Designing a nanobody against a rosid helicase C-terminal domain-containing protein

How does a binder grip a surface where opposite charges sit beside greasy side chains? The site on this helicase C-terminal domain-containing protein from rosids combined a helical stretch with neighboring strands, mixing arginines and acids with leucine and isoleucine. Burying a charge is costly without a partner, so a binder had to reconcile close packing with polar pairing.

The target sequence: MLLSFQQSSVPLLFKTAERLLQVRGRGKCKFILAYVSRARSMDTLILDEASRHGMRMIEVDGTRSVVGNLQGVIYEITLN

The starting nanobody (VHH): QVQLVETGGGLVQAGGSLRLSCVASGGTDSIDIMGWFRQAPGKERDFVAGIYWDDGGTYYQDSVKGRFTISRDNAKNTVYLQMNSLKPEDTAVYYCKAATVTYGRRKEYLFVWGRGTLVTVSS

In silico complex, binder last:
Amino acid sequence: MLLSFQQSSVPLLFKTAERLLQVRGRGKCKFILAYVSRARSMDTLILDEASRHGMRMIEVDGTRSVVGNLQGVIYEITLN
Amino acid sequence: QVQLVETGGGLVQAGGSLRLSCVASGGTDSIDIMGWFRQAPGKERDFVAGIYWDDGGTYYQDSVKGRFTISRDNAKNTVYLQMNSLKPEDTAVYYCKAATVTYGRRKEYLFVWGRGTLVTVSS
């Protein structure tokens, strides 16, 4: 999912992702987050939400690129 | 592996102040961000404050902005949370968190938590 959201949407996204990962079996499913960095505060919010939901975040090789004038990247997210 | 130990919790009256400390040990050169979360009974663990390890920039949850100050002492690998003008709704277990980054085959973020320290603010 490509996110160009308001900061207020990020907590709900991660709550939903946690539920889906739990239902689909831990360690067998991955949440793929396509992310475009618009601000350091949003980068940090993504990390803080992953941390409070007990998740791992791995940058997918070869996906860091420029999208317009912004930095894009894809993360692979799983439950710990 | 990074380990985090919180101290400084306790009972304080509304309007009072407390200072929390979090000492990091082991693998501390991988730390990217440190911060504080809190969990009140029956609630989810919520963000409070964070500090970037590279430049010392800080960021805060709106409800604590102006009352709480996060700071660091890099020589001691320690992060502090100065809590002023405390309110009963600040009552929670406060957890220290470190976000660490490894550059093995892939860039990976790993998160480490302390055991928590209880802060009780009485009315």

Residues are numbered sequentially along each chain, rather than by an antibody scheme. All structures and binding outcomes here were computed, and none was measured. Each variant was made from, and compared with, the best design so far, called the parent.

1. In the predictions, Y59N, K97R and Y109I together appeared to compromise binding severely. No reliable complex emerged. In the parent, CDR2's Tyr59 hydrogen-bonded to target Asp48, CDR3's Lys97 formed a salt bridge with that same acid, and Tyr109 lay against target Leu47 and Met57. Arginine kept the charge, but removing both rings may have cost too much packing.

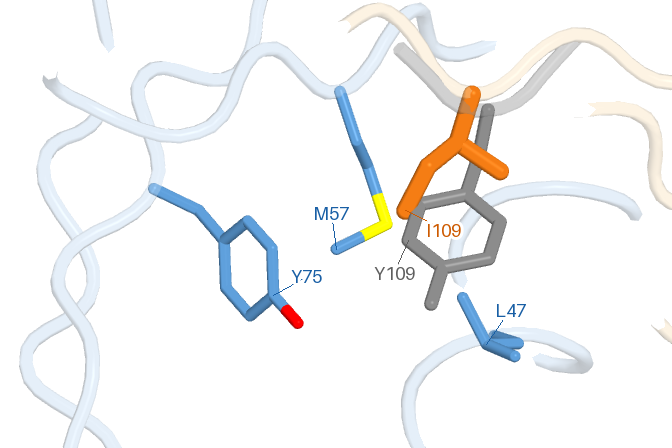
Y109I near target Leu47, Met57 and Tyr75, with the old side chain gray, the new one orange and target residues blue. Here and below, any dashes link polar atoms that lie close in one sampled model; a bond that most other predictions lack is treated as absent in the text.

2. The predicted outcome of Y52F for engagement of the target was essentially no change. This CDR2 ring still rested on target Arg40 and Thr44, although its hydrogen bond to Thr44 went with the hydroxyl. Framework Glu44 also lost its salt bridge to target Lys15. The ring seemed to matter more than the hydroxyl, and the parent was kept.

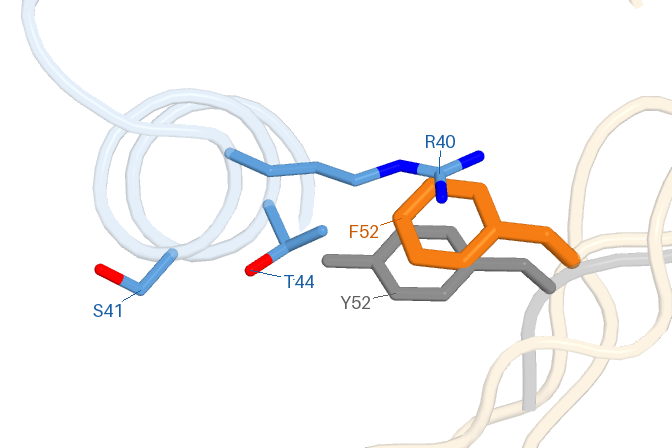
Y52F beside target Arg40, Ser41 and Thr44.

3. With Y52D, Y59H and K107L on the binder, predicted affinity fell far below the parent's. The variant had no trustworthy pose. Both CDR2 tyrosines had covered target Thr44, while CDR3's Lys107 paired backbones with target Glu59. Aspartate and histidine offered less nonpolar surface to the helix, a plausible cost, though no substitution was isolated.

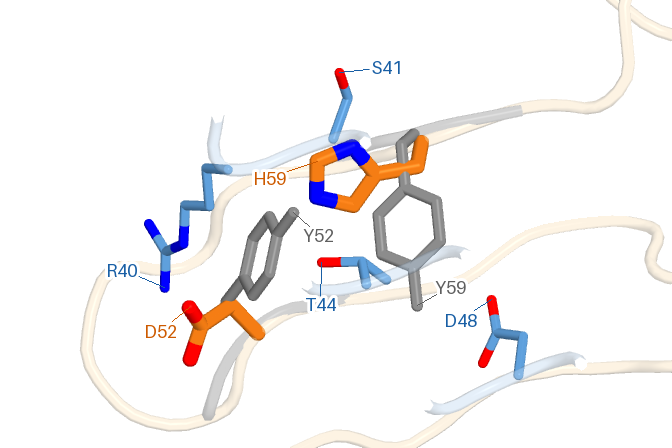
Y59H and Y52D, overlaid on the parent's pose, with target Arg40, Ser41, Thr44 and Asp48.

4. Y59P alone appeared to weaken modelled binding sharply. No convincing arrangement was found. Proline could not reproduce the tyrosine's hydrogen bond to target Asp48, and it restricts the backbone, either of which might have unsettled this parent.

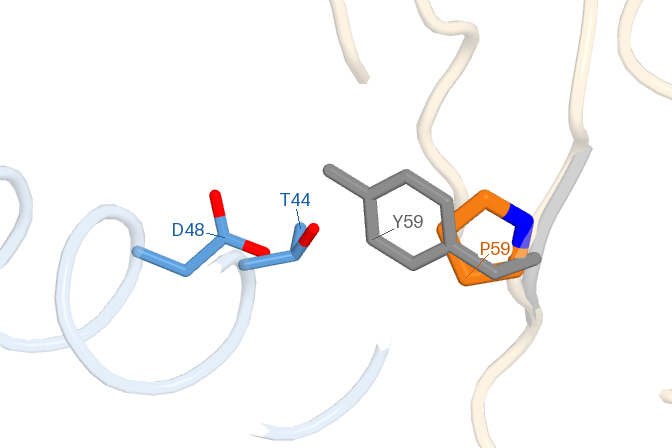
Y59P, overlaid on the parent's pose, with target Thr44 and Asp48.

5. For R106N, E108V and Y109I, the computed outcome was a large loss. The binder could not be placed with confidence. In CDR3, Arg106 had formed a salt bridge with target Glu76 and Glu108 with target Arg56, and both had touched target Ile58. Those charges and the Tyr109 ring vanished together, so their separate costs were unknown.

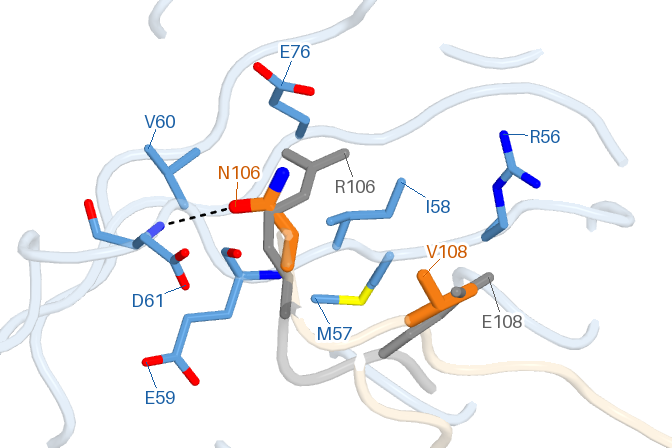
R106N and E108V beside target Arg56, Ile58, Asp61 and Glu76.

6. The variant carrying D55I, R105I and F111V dropped steeply in predicted affinity. Its pose was unresolved. CDR2's Asp55 had paired with target Arg40, and CDR3's Phe111 had covered target Leu47, Ala50 and Ser51, whereas Arg105 only grazed target Asp61. The missing charge and the shorter reach of valine were the likelier problems.

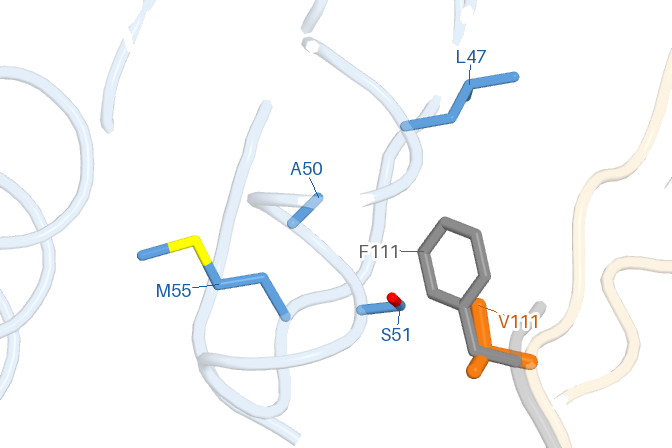
F111V, overlaid on the parent's pose, with target Leu47, Ala50, Ser51 and Met55.

7. According to the modelling, Y59P with K107T badly compromised binding. There was no dependable structure to inspect. Threonine removed a positive charge near target Arg64, which might have relieved repulsion, but proline alone had already caused a similar loss in this parent. Little could be learned about the threonine.

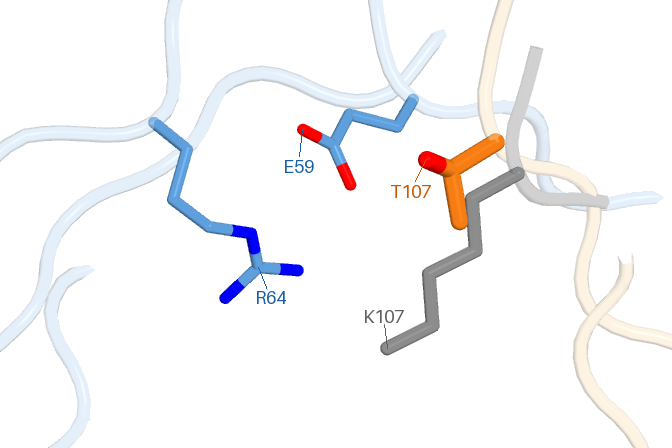
K107T beside target Glu59 and Arg64.

8. The predicted result of Y52F, A99T and K107T was an improvement. Phe52 kept its place on the target helix, and CDR3's Thr99 brushed target Leu47, where alanine had made no steady contact. Thr107 preserved the backbone pairing and packing with target Glu59 without putting a like charge near target Arg64. Binder Tyr109 also gained a hydrogen bond to Glu59 and packing against it and target Tyr75. Relieved repulsion may have let CDR3 settle closer, although the substitutions shared the credit. All three went into the new parent.

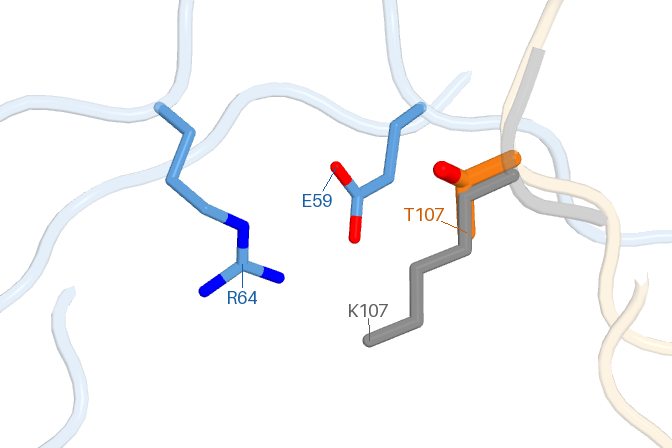
K107T with target Glu59 and Arg64.

9. With F52P, D55E and Y59K, expected affinity decreased greatly. No credible complex formed. Glutamate kept the charge that had paired with target Arg40, but CDR2 lost both rings that had lain on target Thr44. Lysine near Arg40 may also have been unwelcome.

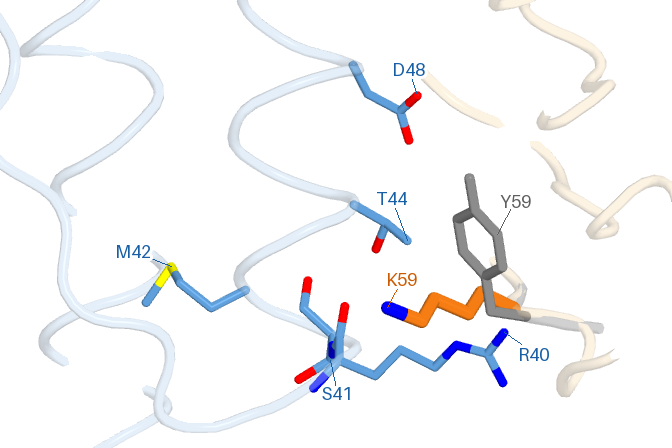
Y59K, overlaid on the parent's pose, with target Arg40, Ser41, Thr44 and Asp48.

10. In the calculations, Y59R, E108K and Y109F appeared to damage binding heavily. The binder's position was left uncertain. E108K put a positive charge where an acid had paired with target Arg56, suggesting repulsion. The other substitutions removed the tyrosine hydroxyls available to target Asp48 and Glu59, so the charge reversal was not the only suspect.

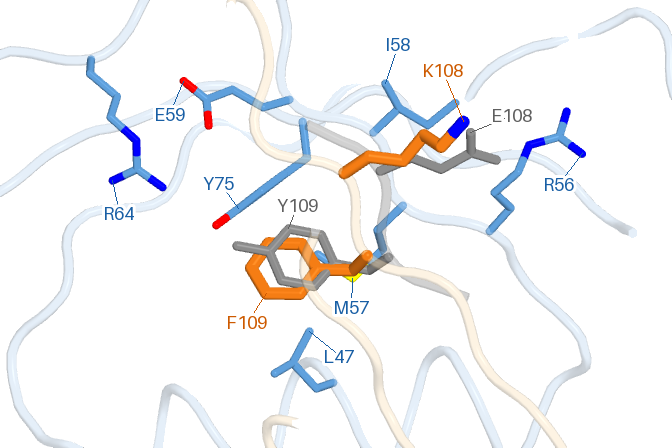
Y109F and E108K among target Leu47, Arg56, Met57, Glu59, Arg64 and Tyr75.

11. The modelled outcome of R106V was a loss. Valine still touched target Ile58 but gave up the salt bridge to target Glu76, and binder Tyr109 stopped packing against target Glu59. In this parent, the smaller side chain apparently gained nothing to offset those contacts.

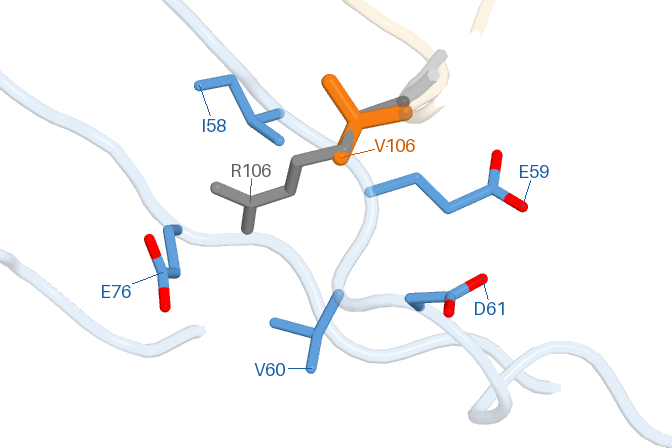
R106V beside target Ile58, Glu59, Asp61 and Glu76.

12. With Y59P on the current parent, predicted affinity was about the same. Proline traded the tyrosine's contacts with target Thr44 and Asp48 for packing on target Arg40 and Ser41. Binder Phe52 reached target Asp43 and Tyr109 hydrogen-bonded to target Arg64, while framework Phe37 and Trp113 lost contact with target Arg52 and Ser51, respectively. The substitutions adopted in variant 8 evidently made room for a change the starting design had not tolerated, but the parent stayed.

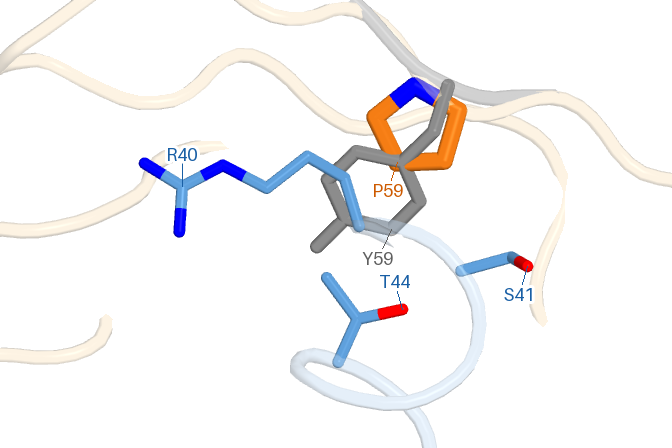
Y59P with target Arg40, Ser41 and Thr44, the parent overlaid on the variant's pose.

13. D32K with Y59P appeared to boost predicted binding. Proline again settled on target Arg40 and Ser41, with the same framework losses. Binder Ile33 now touched target Thr44, and Lys97 hydrogen-bonded to target Ser51. Comparison with variant 12 pointed to D32K as the difference, yet this CDR1 position made no steady target contact before or after, so any effect was presumably indirect. Both substitutions were carried forward.

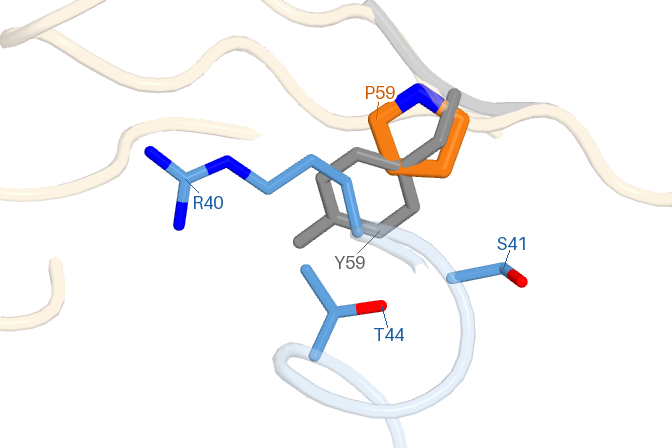
Y59P beside target Arg40, Ser41 and Thr44, with the parent superimposed on the variant's pose.

14. For T99D and F111Y, the computed outcome was a severe loss. No pose could be trusted. Both CDR3 positions had bordered target Leu47, Thr99 only lightly, and both became more polar. A carboxylate or hydroxyl may have been hard to bury there, particularly with the target's acidic Asp48 nearby.

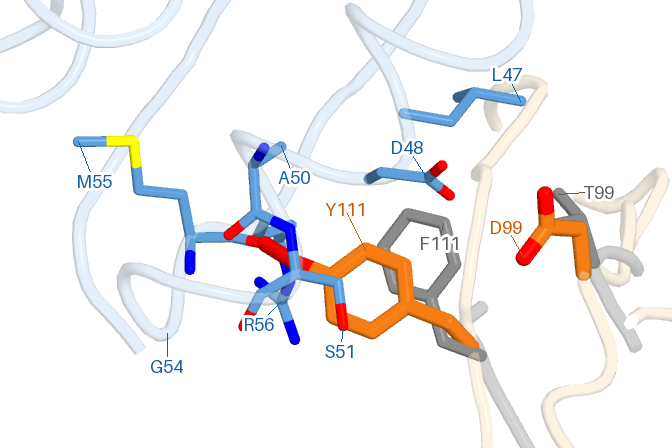
F111Y and T99D near target Leu47, Asp48, Ala50 and Ser51.

15. With F52W, E108D and F111M, predicted affinity sank well below the parent's. The complex was not confidently modelled. Each swap looked conservative, but tryptophan added bulk against the target helix, aspartate shortened the reach toward target Arg56, and methionine replaced the flat ring on target Leu47. Small mismatches in shape may have added up.

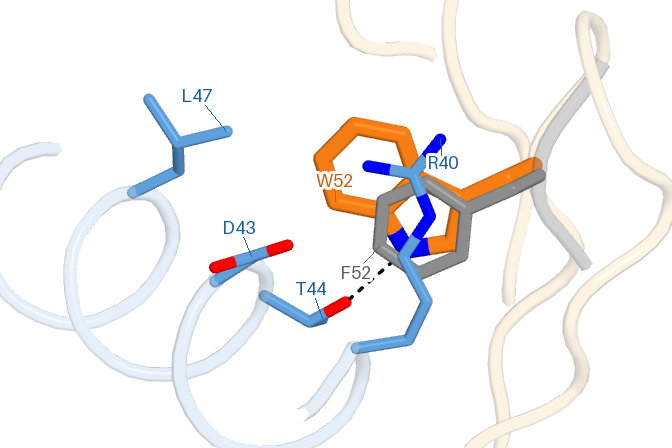
F52W beside target Arg40, Asp43, Thr44 and Leu47.

16. In the predictions, K97N, R106Y and E108W appeared to undermine binding drastically. No reliable docking emerged. The original CDR3 residues had formed salt bridges with target Asp48, Glu76 and Arg56, respectively. None of the replacements was charged, and the large rings may also have crowded target Ile58.

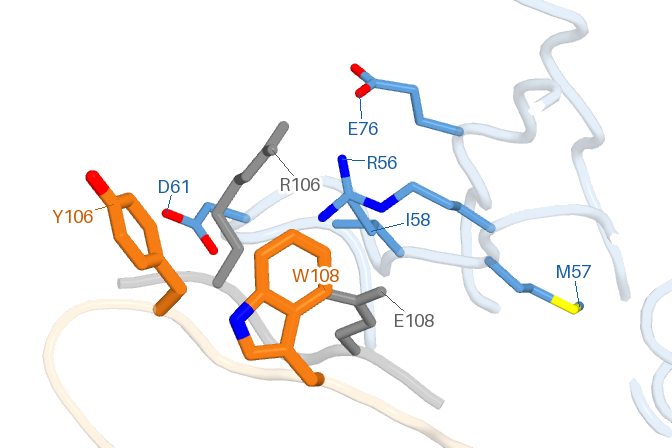
E108W and R106Y, overlaid on the parent's pose, with target Arg56, Ile58, Asp61 and Glu76.

17. The expected outcome of F52W with Y109T was a loss. Trp52 kept the old ring's contacts, reached target Leu47 and hydrogen-bonded to target Thr44. Binder Pro59 shifted from target Arg40 and Ser41 to Thr44, which binder Ile33 no longer touched. Thr109 retained only the backbone pairing with target Met57, losing the tyrosine's packing and its hydrogen bonds to target Glu59 and Arg64. That loss probably outweighed anything tryptophan offered, though neither was tested alone.

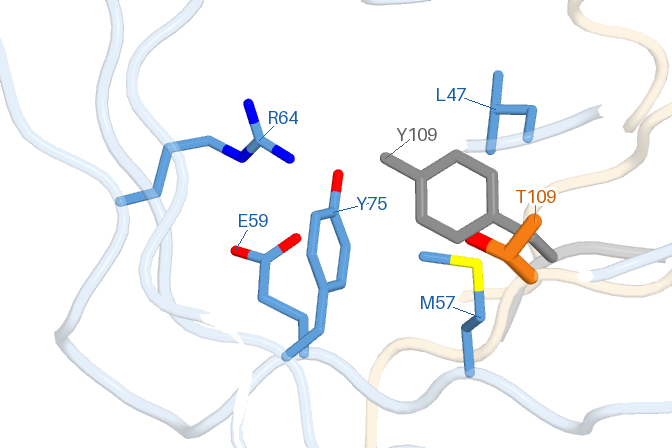
Y109T with target Leu47, Met57, Glu59, Arg64 and Tyr75.

18. With P59N, T107F and Y109F, modelled affinity decreased markedly. The pose was too uncertain to read. Asparagine replaced the proline resting on target Arg40 and Ser41, Phe107 brought bulk beside target Glu59, and Phe109 lacked a hydroxyl for target Glu59 and Arg64. A more greasy CDR3 may have suited these charged neighbors poorly.

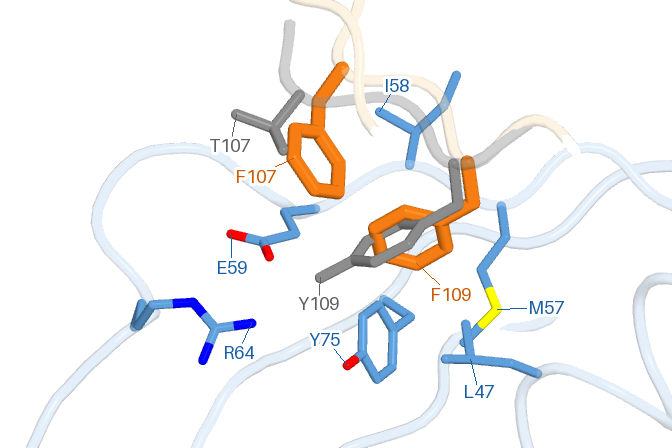
Y109F and T107F, overlaid on the parent's pose, with target Leu47, Met57, Glu59, Arg64 and Tyr75.

19. R106V on the current parent appeared to strengthen predicted binding. As in variant 11, valine kept target Ile58 and lost the salt bridge to target Glu76. This time binder Tyr109 held its packing on target Glu59, and framework Phe47 gained contact with target Thr44. The arrangement reached with Lys32 and Pro59 may have depended less on the salt bridge, though the contacts did not fully explain the reversal. The substitution was kept.

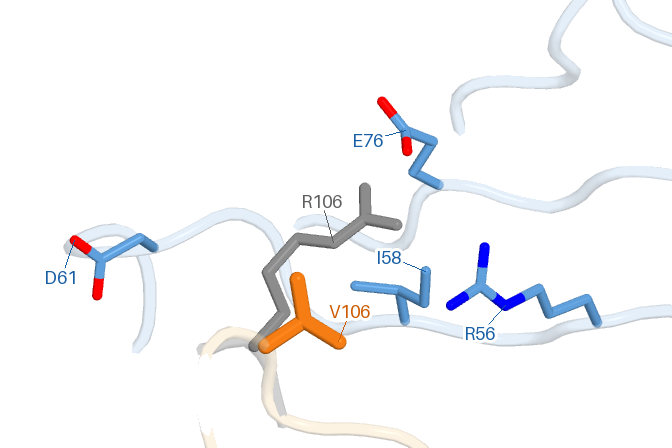
R106V beside target Arg56, Ile58, Asp61 and Glu76.

Variant 19 was the best design overall, carrying D32K, Y52F, Y59P, A99T, R106V and K107T. Its predicted binding was far better than the starting design's, although the modelled interface was only moderately confident.

The final sequence: QVQLVETGGGLVQAGGSLRLSCVASGGTDSIKIMGWFRQAPGKERDFVAGIFWDDGGTPYQDSVKGRFTISRDNAKNTVYLQMNSLKPEDTAVYYCKATTVTYGRVTEYLFVWGRGTLVTVSS

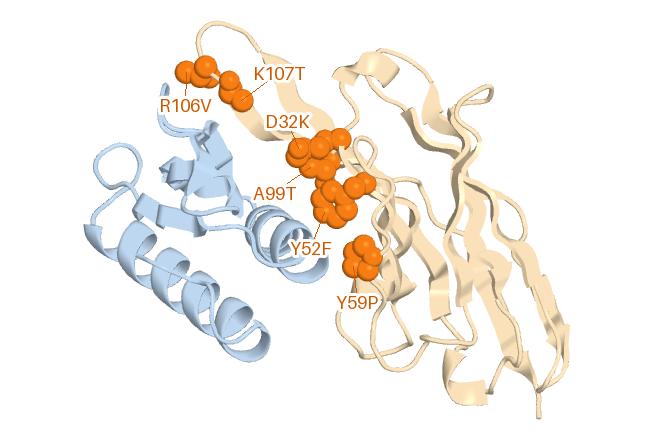
The final complex, with the target pale blue, the binder pale orange and side chains that differ from the start as orange spheres.

So what did this target want from a binder? Along its helix, the predictions favored an aromatic ring at binder position 52 over target Arg40, Asp43 and Thr44, with no need for a hydroxyl. The best design also kept Asp54 and Asp55 for target Arg40, Lys97 for target Asp48, framework Glu44 for target Arg52, and Phe111 on target Leu47 and Ser51.

Along the strand, they favored CDR3 backbone pairing with target Met57 and Glu59, supported by a small neutral residue at binder position 107, Glu108 opposite target Arg56, and Tyr109 supplying both a ring and a hydroxyl. Every variant that replaced Glu108, Tyr109 or Phe111 was predicted to bind worse, though always with other substitutions present.

The predictions argued against placing positive charges beside the target's arginines, adding polar groups near its Leu47, and stripping several rings or salt bridges at once. Binder Pro59 and Val106 were favored only in the right background, alongside Lys32, so a substitution rejected in one parent could be worth another try in the next.